Substitutions in a minibinder against a glycerol-3-phosphate responsive antiterminator

Target, the glycerol-3-phosphate responsive antiterminator from Eubacteriales: MKTFKAYPVIAAVRTPENFRQALDSKVRVLFMVGGDYFKAENLIKEFKEQNGLVFLHMDLIEGIGRDIGGIRHAVERTGIDGVISTKSHILKLAAKENLITVHRIFLMDNQALESGINLFKASKPDIIELTPGLIPRIVRKVSNEFEQPVITSGLVSKPSDVKTMIQAGAMNIVCSCEALWNL

Starting binder, 64 residues in three helices: GEERYAAFKDMVYDFQEALRKAGDARRAEFREEFKAAYRQRFGPDDWSDADLDVLFESMANQFQ

A model of the two together, with the target as the first chain:
């Protein structure tokens, strides 16, 4: 958690160019949220050599199996720190490999919120990710319900959005907006 | 989950473009249209008017 607190924004990257911009930025935590795993493999290693943390969004990346074999390959080849998924079974596989688990849910209404709360109680992730995380009251509610850190993502593009969500109780904000990687 | 979020993003982009074209004079009108569309799509009694006002202002300000 120390590295997460070093900078409030997590870089969401999809392309090698996004990755290179993140390498040259203040971010210390990186979520690969799309693109081809094999094209990113050396860039992942490079970010790790800078003492950064790298997470793979298993639902979204291409070129690697969404199973224990794919997770083990990424660990052995690059030393990834964790995975993001909406699916509990993927997070359970990652937990068996001693990876940090990020459980992402989509919060569009109160039913999704109630379902997400029950899901987190069952899956016990290391980190809870809320998408979209644009309503401070909802972020505060989830942050107060759980001891796990809460992070938010979706449609963030301004420094004031980052400040507002941190004040609401988010540990970090995930965004693909490169301007926010160097506040 | 994911399909509902994609629909939300599409709705946000549509309203952002409409607001950009119409200008600030119609901002209050677009706010009420956005909230009505959100409630129709995702439930009439889920987020409060205050919550949806915050959501609208966040999305509208991303292009200013």
């Amino acid at each position: 958690m120390k590295t997460f607190k070093a900078y409030p924004v997590i870089a969401a990257v999809r392309t090698p160019e996004n990755f290179r911009q993140a390498l040259d930025s203040k971010v210390r935590v990186l979520f690969m949220v799309g693109g081809d795993y094999f094209k990113a493999e050396n860039l992942i290693k490079e970010f790790k050599e800078q003492n950064g943390l790298v997470f793979l969004h298993m639902d979204l990346i291409e070129g690697i199996g969404r199973d224990i074999g794919g997770i083990r390959h990424a660990v052995e080849r690059t030393g990834i720190d964790g995975v993001i998924s909406t699916k509990s079974h993927i997070l359970k596989l990652a937990a068996k490999e001693n990876l940090i688990t990020v459980h992402r849910i989509f919060l569009m209404d109160n039913q999704a919120l109630e379902s997400g709360i029950n899901l987190f109680k069952a899956s016990k992730p290391d980190i809870i990710e809320l998408t979209p995380g644009l309503i401070p009251r909802i972020v505060r509610k989830v942050s107060n319900e759980f001891e796990q850190p809460v992070i938010t993502s979706g449609l963030v593009s301004k420094p004031s959005d980052v400040k507002t969500m941190i004040q609401a109780g988010a540990m970090n904000i995930v965004c693909s907006c490169e301007a926010l990687w160097n506040l | 989950g994911e399909e509902r979020y994609a629909a939300f993003k599409d709705m946000v982009y549509d309203f952002q473009e409409a607001l950009r074209k119409a200008g600030d004079a119609r901002r209050a009108e677009f706010r009420e249209e956005f909230k009505a569309a959100y409630r129709q799509r995702f439930g009439p009694d889920d987020w409060s008017d205050a919550d949806l006002d915050v959501l609208f202002e966040s999305m509208a300000n991303q292009f200013q």

The target site is a hydrophobic surface formed by F106, M108, P132, L134, I135, I138 and L155, bordered by D109, N110, R137 and K158. Residues numbered above 100 belong to the target, and all others named here to the binder. All structures and outcomes are computational predictions for the interface, not measurements. Each candidate is built on and compared with the current lead, initially the starting binder.

Candidate 1 combines D46Y, W47H and Q62F, and predicted affinity declines. In the lead, loop residue D46 hydrogen-bonds to N110, W47 rests against M108, I135 and I138, and Q62 in helix 3 hydrogen-bonds to the L155 backbone. The variant cannot be placed reliably, and no single substitution can be blamed.

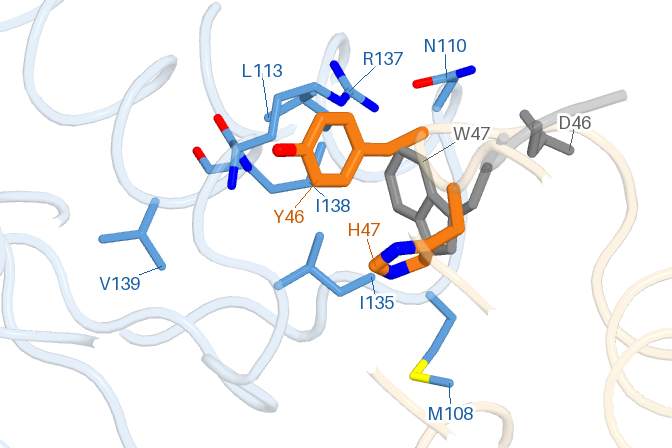
D46Y and W47H overlaid on the lead's pose near M108, N110 and I135, with old side chains gray, new ones orange and target residues blue. In every panel, a dashed line is a polar contact in that particular model; some don't hold up in repeat predictions, and the text doesn't count them.

Candidate 2 carries R4A in helix 1, and modelled binding improves. Arginine forms a salt bridge with D109, whereas alanine only grazes M108. Elsewhere, Y5 gains contact with M108 and W47 with L113, so closer aromatic packing may outweigh the lost charge pair. R4A is carried forward.

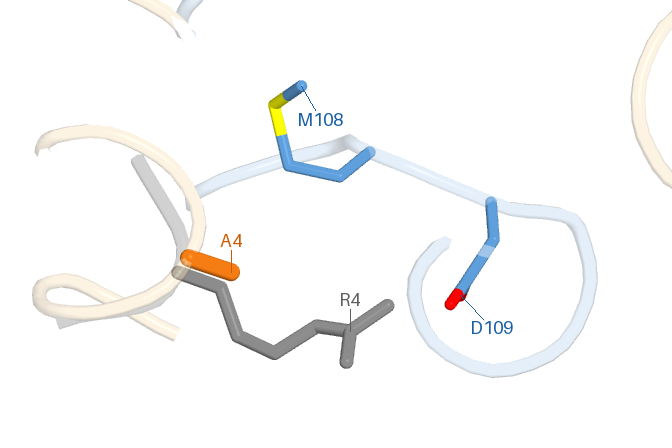
R4A beside target M108 and D109.

Candidate 3, Y5E in helix 1, looks like a step backward in the prediction. Tyrosine lies across F106, M108, T131 and P132; glutamate keeps only F106 and adds a salt bridge with R104. The new charge pair apparently cannot replace a ring covering a largely nonpolar patch.

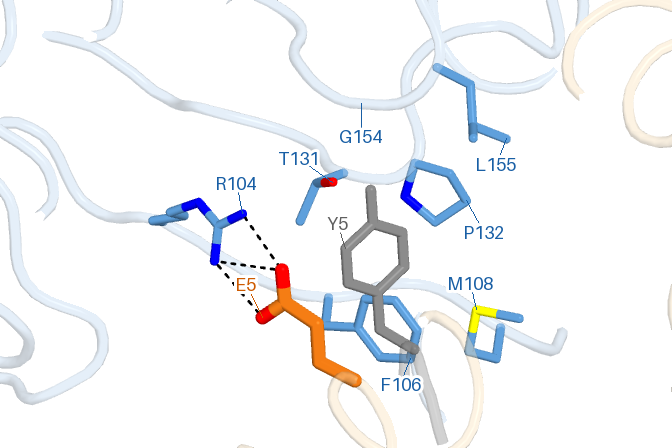
Y5E with target R104, F106, M108, T131 and P132.

Candidate 4 introduces L55R in helix 3, and expected affinity falls sharply. Leucine sits against L134 and I135, while the arginine variant has no dependable pose. The likely cost is a long, charged side chain among aliphatic partners.

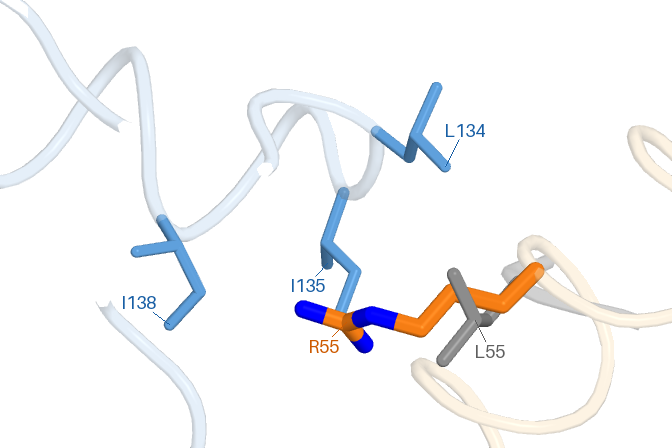
L55R overlaid on the lead's pose near target L134, I135 and I138.

Candidate 5 combines K9Q, Q62N and Q64R, after which computed binding is much reduced. In the lead, K9 in helix 1 touches L155, Q62 hydrogen-bonds to the L155 backbone, and terminal Q64 brushes K158. Asparagine may be too short for that bond, but the variant's placement is uncertain and the effects are inseparable.

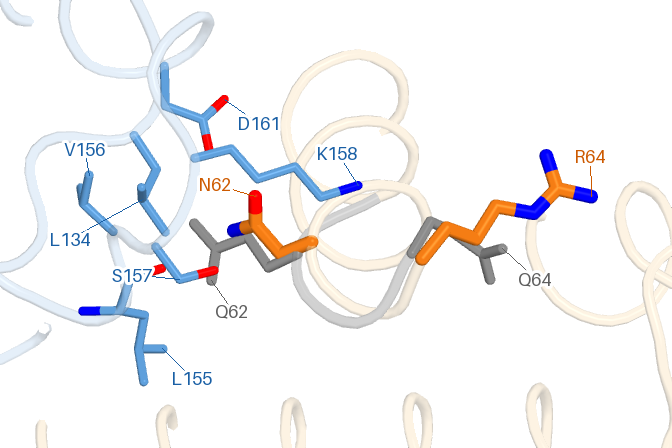
Q62N and Q64R overlaid on the lead's pose near target L155, S157 and K158.

Candidate 6, F8W in helix 1, is predicted to be a large step backward. Phenylalanine fits among M108, P132 and L155, and no reliable pose emerges with tryptophan. Both are aromatic, which suggests that the space cannot accommodate the larger ring.

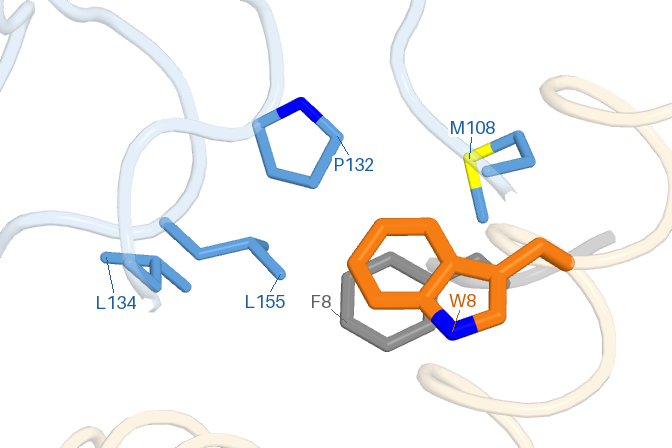
F8W among target M108, P132, L134 and L155.

Candidate 7 carries N61E in helix 3, and predicted affinity drops. The N61 backbone hydrogen-bonds to K158, whereas glutamate makes no stable target contact, despite a charge that could suit lysine. The binder shifts and Q62 loses its bond to L155, so the cost may be indirect.

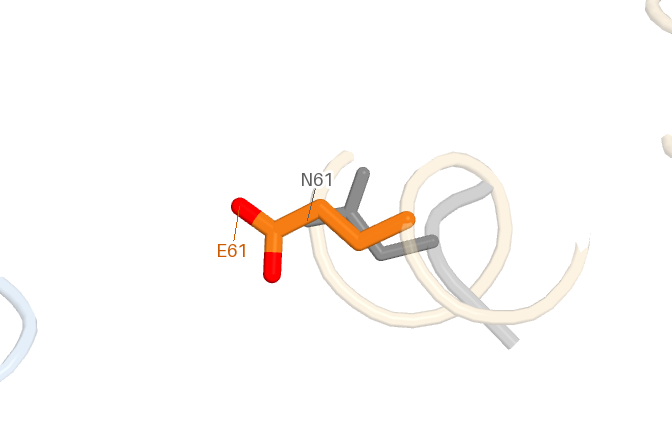
N61E with the old binder overlaid on the new pose and no target residue close enough to draw.

Candidate 8 introduces D46S in the loop between helices 2 and 3, and modelled binding improves greatly. Aspartate holds a negative charge close to D109. Serine stays against D109 and hydrogen-bonds to N110 through its own backbone, while V54 gains contact with I135. A small, neutral residue plausibly relieves repulsion and lets the loop settle. D46S joins R4A in the current lead.

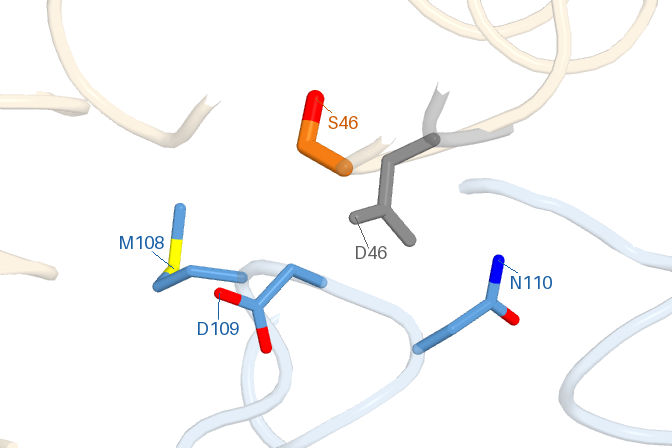
D46S beside target M108, D109 and N110.

Candidate 9, W47R, looks far worse in the model. This loop tryptophan spans L107 through N110, L113, I135 and I138, and hydrogen-bonds to the M108 backbone. The variant cannot be positioned with confidence, probably because arginine replaces a broad nonpolar face with a charge.

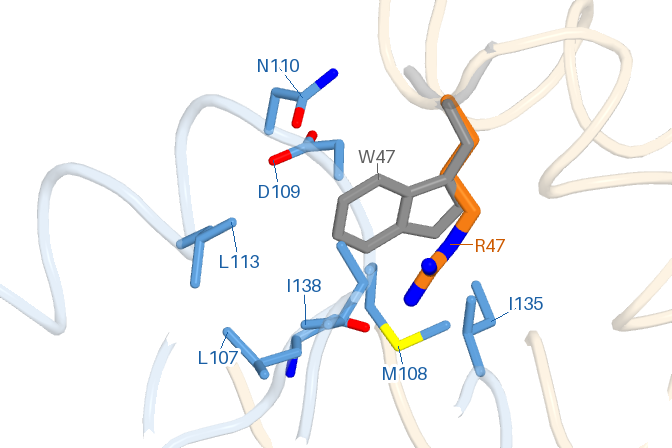
W47R overlaid on the lead's pose among target L107, M108, L113, I135 and I138.

Candidate 10 carries S46R, and computed affinity declines steeply. Arginine keeps a backbone bond to N110 but loses serine's backbone-to-backbone pairing and its contact with D109, and no salt bridge forms. F8 also parts from P132 and L134. Bulk here seems to disturb the fit even when the charge is complementary.

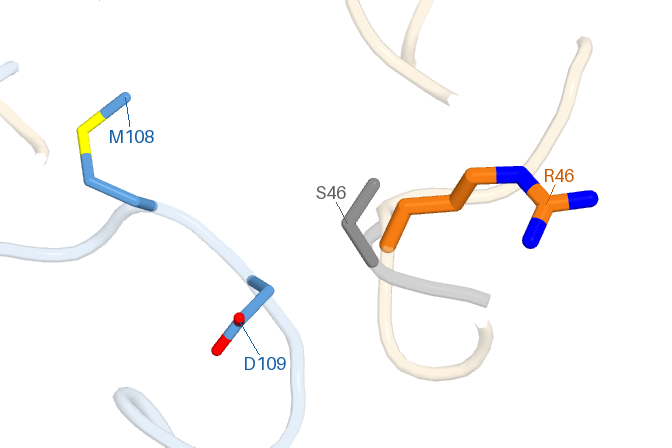
S46R beside target M108 and D109.

Candidate 11 introduces S46L, after which expected binding is much weaker. Leucine reaches L107 and I138, but its backbone bonds to R137 instead of N110, and F8 again loses P132 and L134. The extra hydrophobic contact appears to come at the expense of the binder's seating.

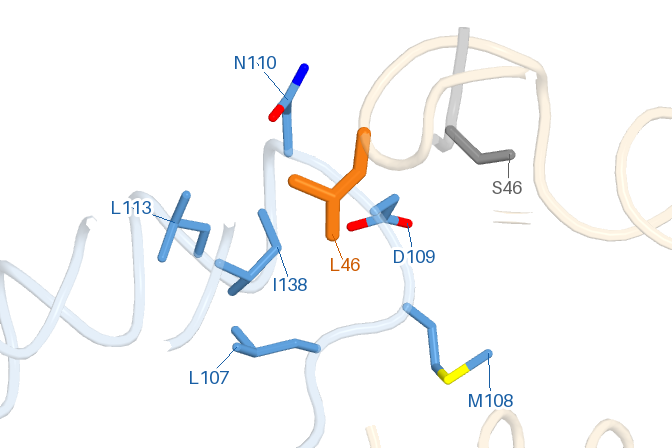
S46L near target L107, D109, N110 and I138, with the old binder overlaid on the new pose.

Candidate 12, combining W47R, N61Y and Q64E, is a large predicted setback. The lead has W47 on the hydrophobic surface and the backbones of N61 and Q64 bonded to K158; the variant has no trustworthy pose. W47R is very damaging alone and could account for this, leaving the other effects unknown.

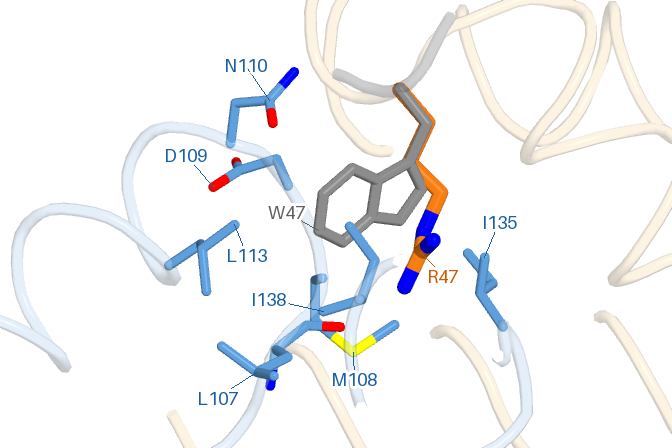
W47R from this combination overlaid on the lead's pose near target M108, L113, I135 and I138.

Candidate 13 combines W47M, A50D and Q62D, and modelled affinity falls far below the current lead. Methionine retains only I135 of tryptophan's partners. Position 50 in helix 3 has no stable contact either way. D62 trades the L155 backbone bond for a hydrogen bond to S157 and a salt bridge with K158, but approaches the like-charged D161. Lost packing and repulsion may both contribute.

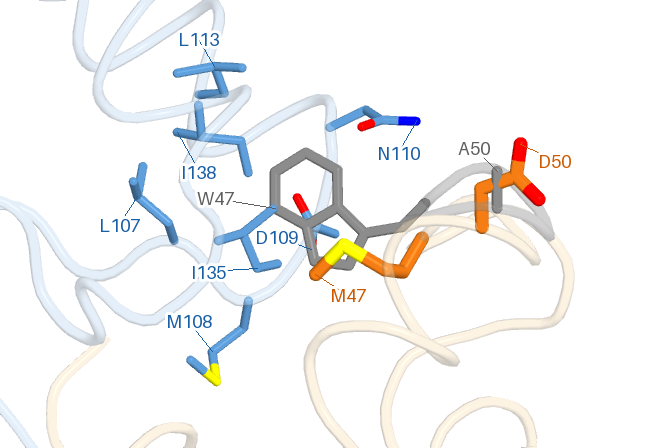
W47M and A50D with target M108, L113, I135 and I138.

Candidate 14 carries F42V in helix 2, and predicted binding is essentially unchanged. Phenylalanine touches M108, whereas valine touches D109. D45 gains hydrogen bonds to N110 while F8 loses some packing, changes that may offset each other. The current lead keeps F42.

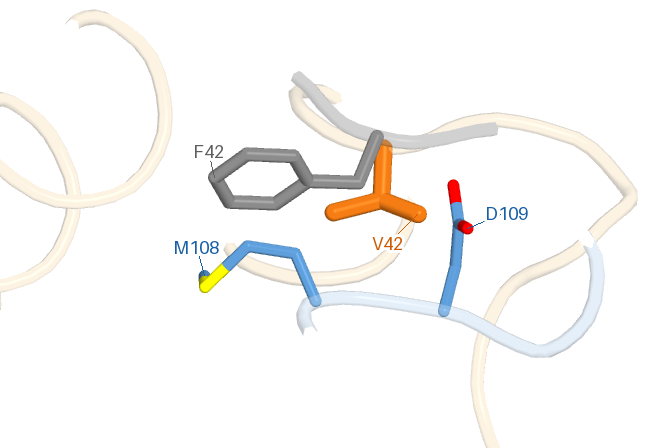
F42V beside target M108 and D109.

Candidate 15, with G1V, A4I and K9R, looks much worse in the computation. The N-terminal valine and I4 pack against F106 and M108 respectively, which their predecessors only graze. However, R9 scarcely reaches L155, which lysine contacts, while Y5 loses M108 and F8 loses L134. Added bulk may displace these aromatic residues, although no substitution is isolated.

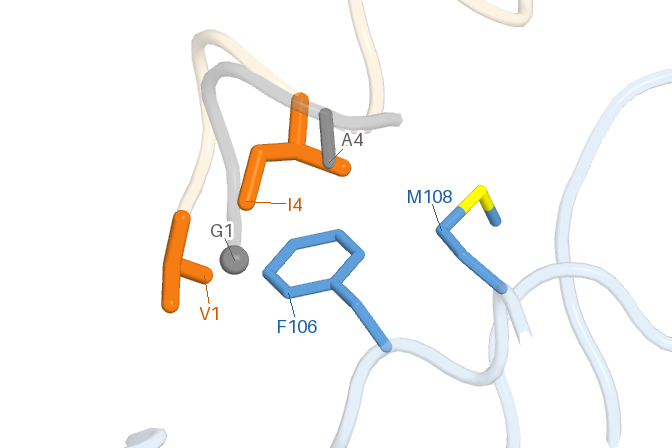
G1V and A4I beside target F106 and M108.

Candidate 16 combines A4R, V12A and A18R in helix 1, and expected affinity rises. R4 regains its salt bridge with D109 and also lies against M108. A12 has less contact with L155 than valine, and position 18 has no stable contact before or after. Q62 gains packing with L155 and a bond to the S157 backbone. The contacts do not settle which substitution helps, particularly as removing R4 is favorable in candidate 2. All three are carried forward.

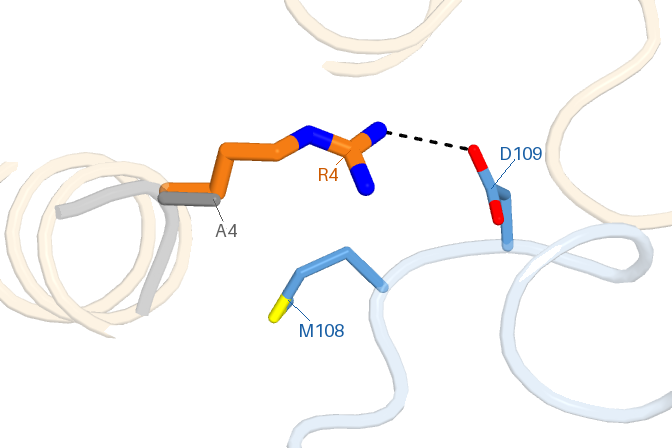
A4R beside target M108 and D109.

Candidate 17 introduces S46N, and modelled binding is reduced. Asparagine keeps a backbone bond to N110 but loses contact with D109, and the backbone-to-backbone pairing passes to D45. Since asparagine is neutral and polar, serine's small size probably matters as well as its lack of charge.

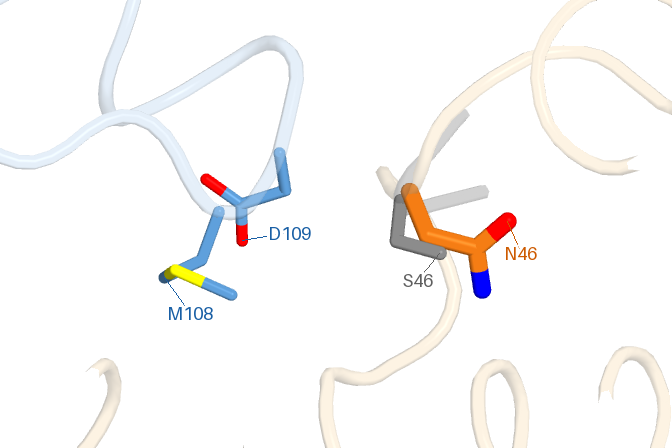
S46N beside target M108 and D109.

The best design overall is candidate 16, which differs from the start by V12A, A18R and D46S, position 4 having returned to arginine. Its interface is modelled with confidence, and it is predicted to bind far better than the starting binder.

Final sequence: GEERYAAFKDMAYDFQERLRKAGDARRAEFREEFKAAYRQRFGPDSWSDADLDVLFESMANQFQ

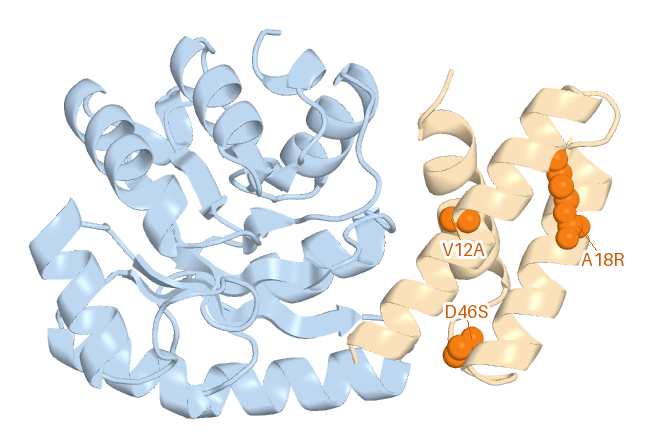
The final complex, with the target pale blue, the binder pale orange and side chains that differ from the start as orange spheres.

The predictions favor a binder that covers this target's hydrophobic surface with well-fitted nonpolar side chains: tyrosine at 5 across F106, M108 and P132, phenylalanine at 8 among M108, P132, L134 and L155, tryptophan at 47 reaching L107, L113, I135 and I138, and leucine at 55 against L134 and I135. At 46 they favor small, neutral serine, which appears to let the loop pair with the N110 backbone. The end of helix 3 contributes hydrogen bonds around L155 to K158, with asparagine preferred to glutamate at 61 and glutamine retained at 62, although the latter is never varied alone. Position 42 tolerates valine, and the preference at 4 remains unresolved. The predictions argue against charged residues at 5, 47 and 55, a larger ring at 8, and an acidic or bulkier residue at 46, even where the substitution adds a contact of its own.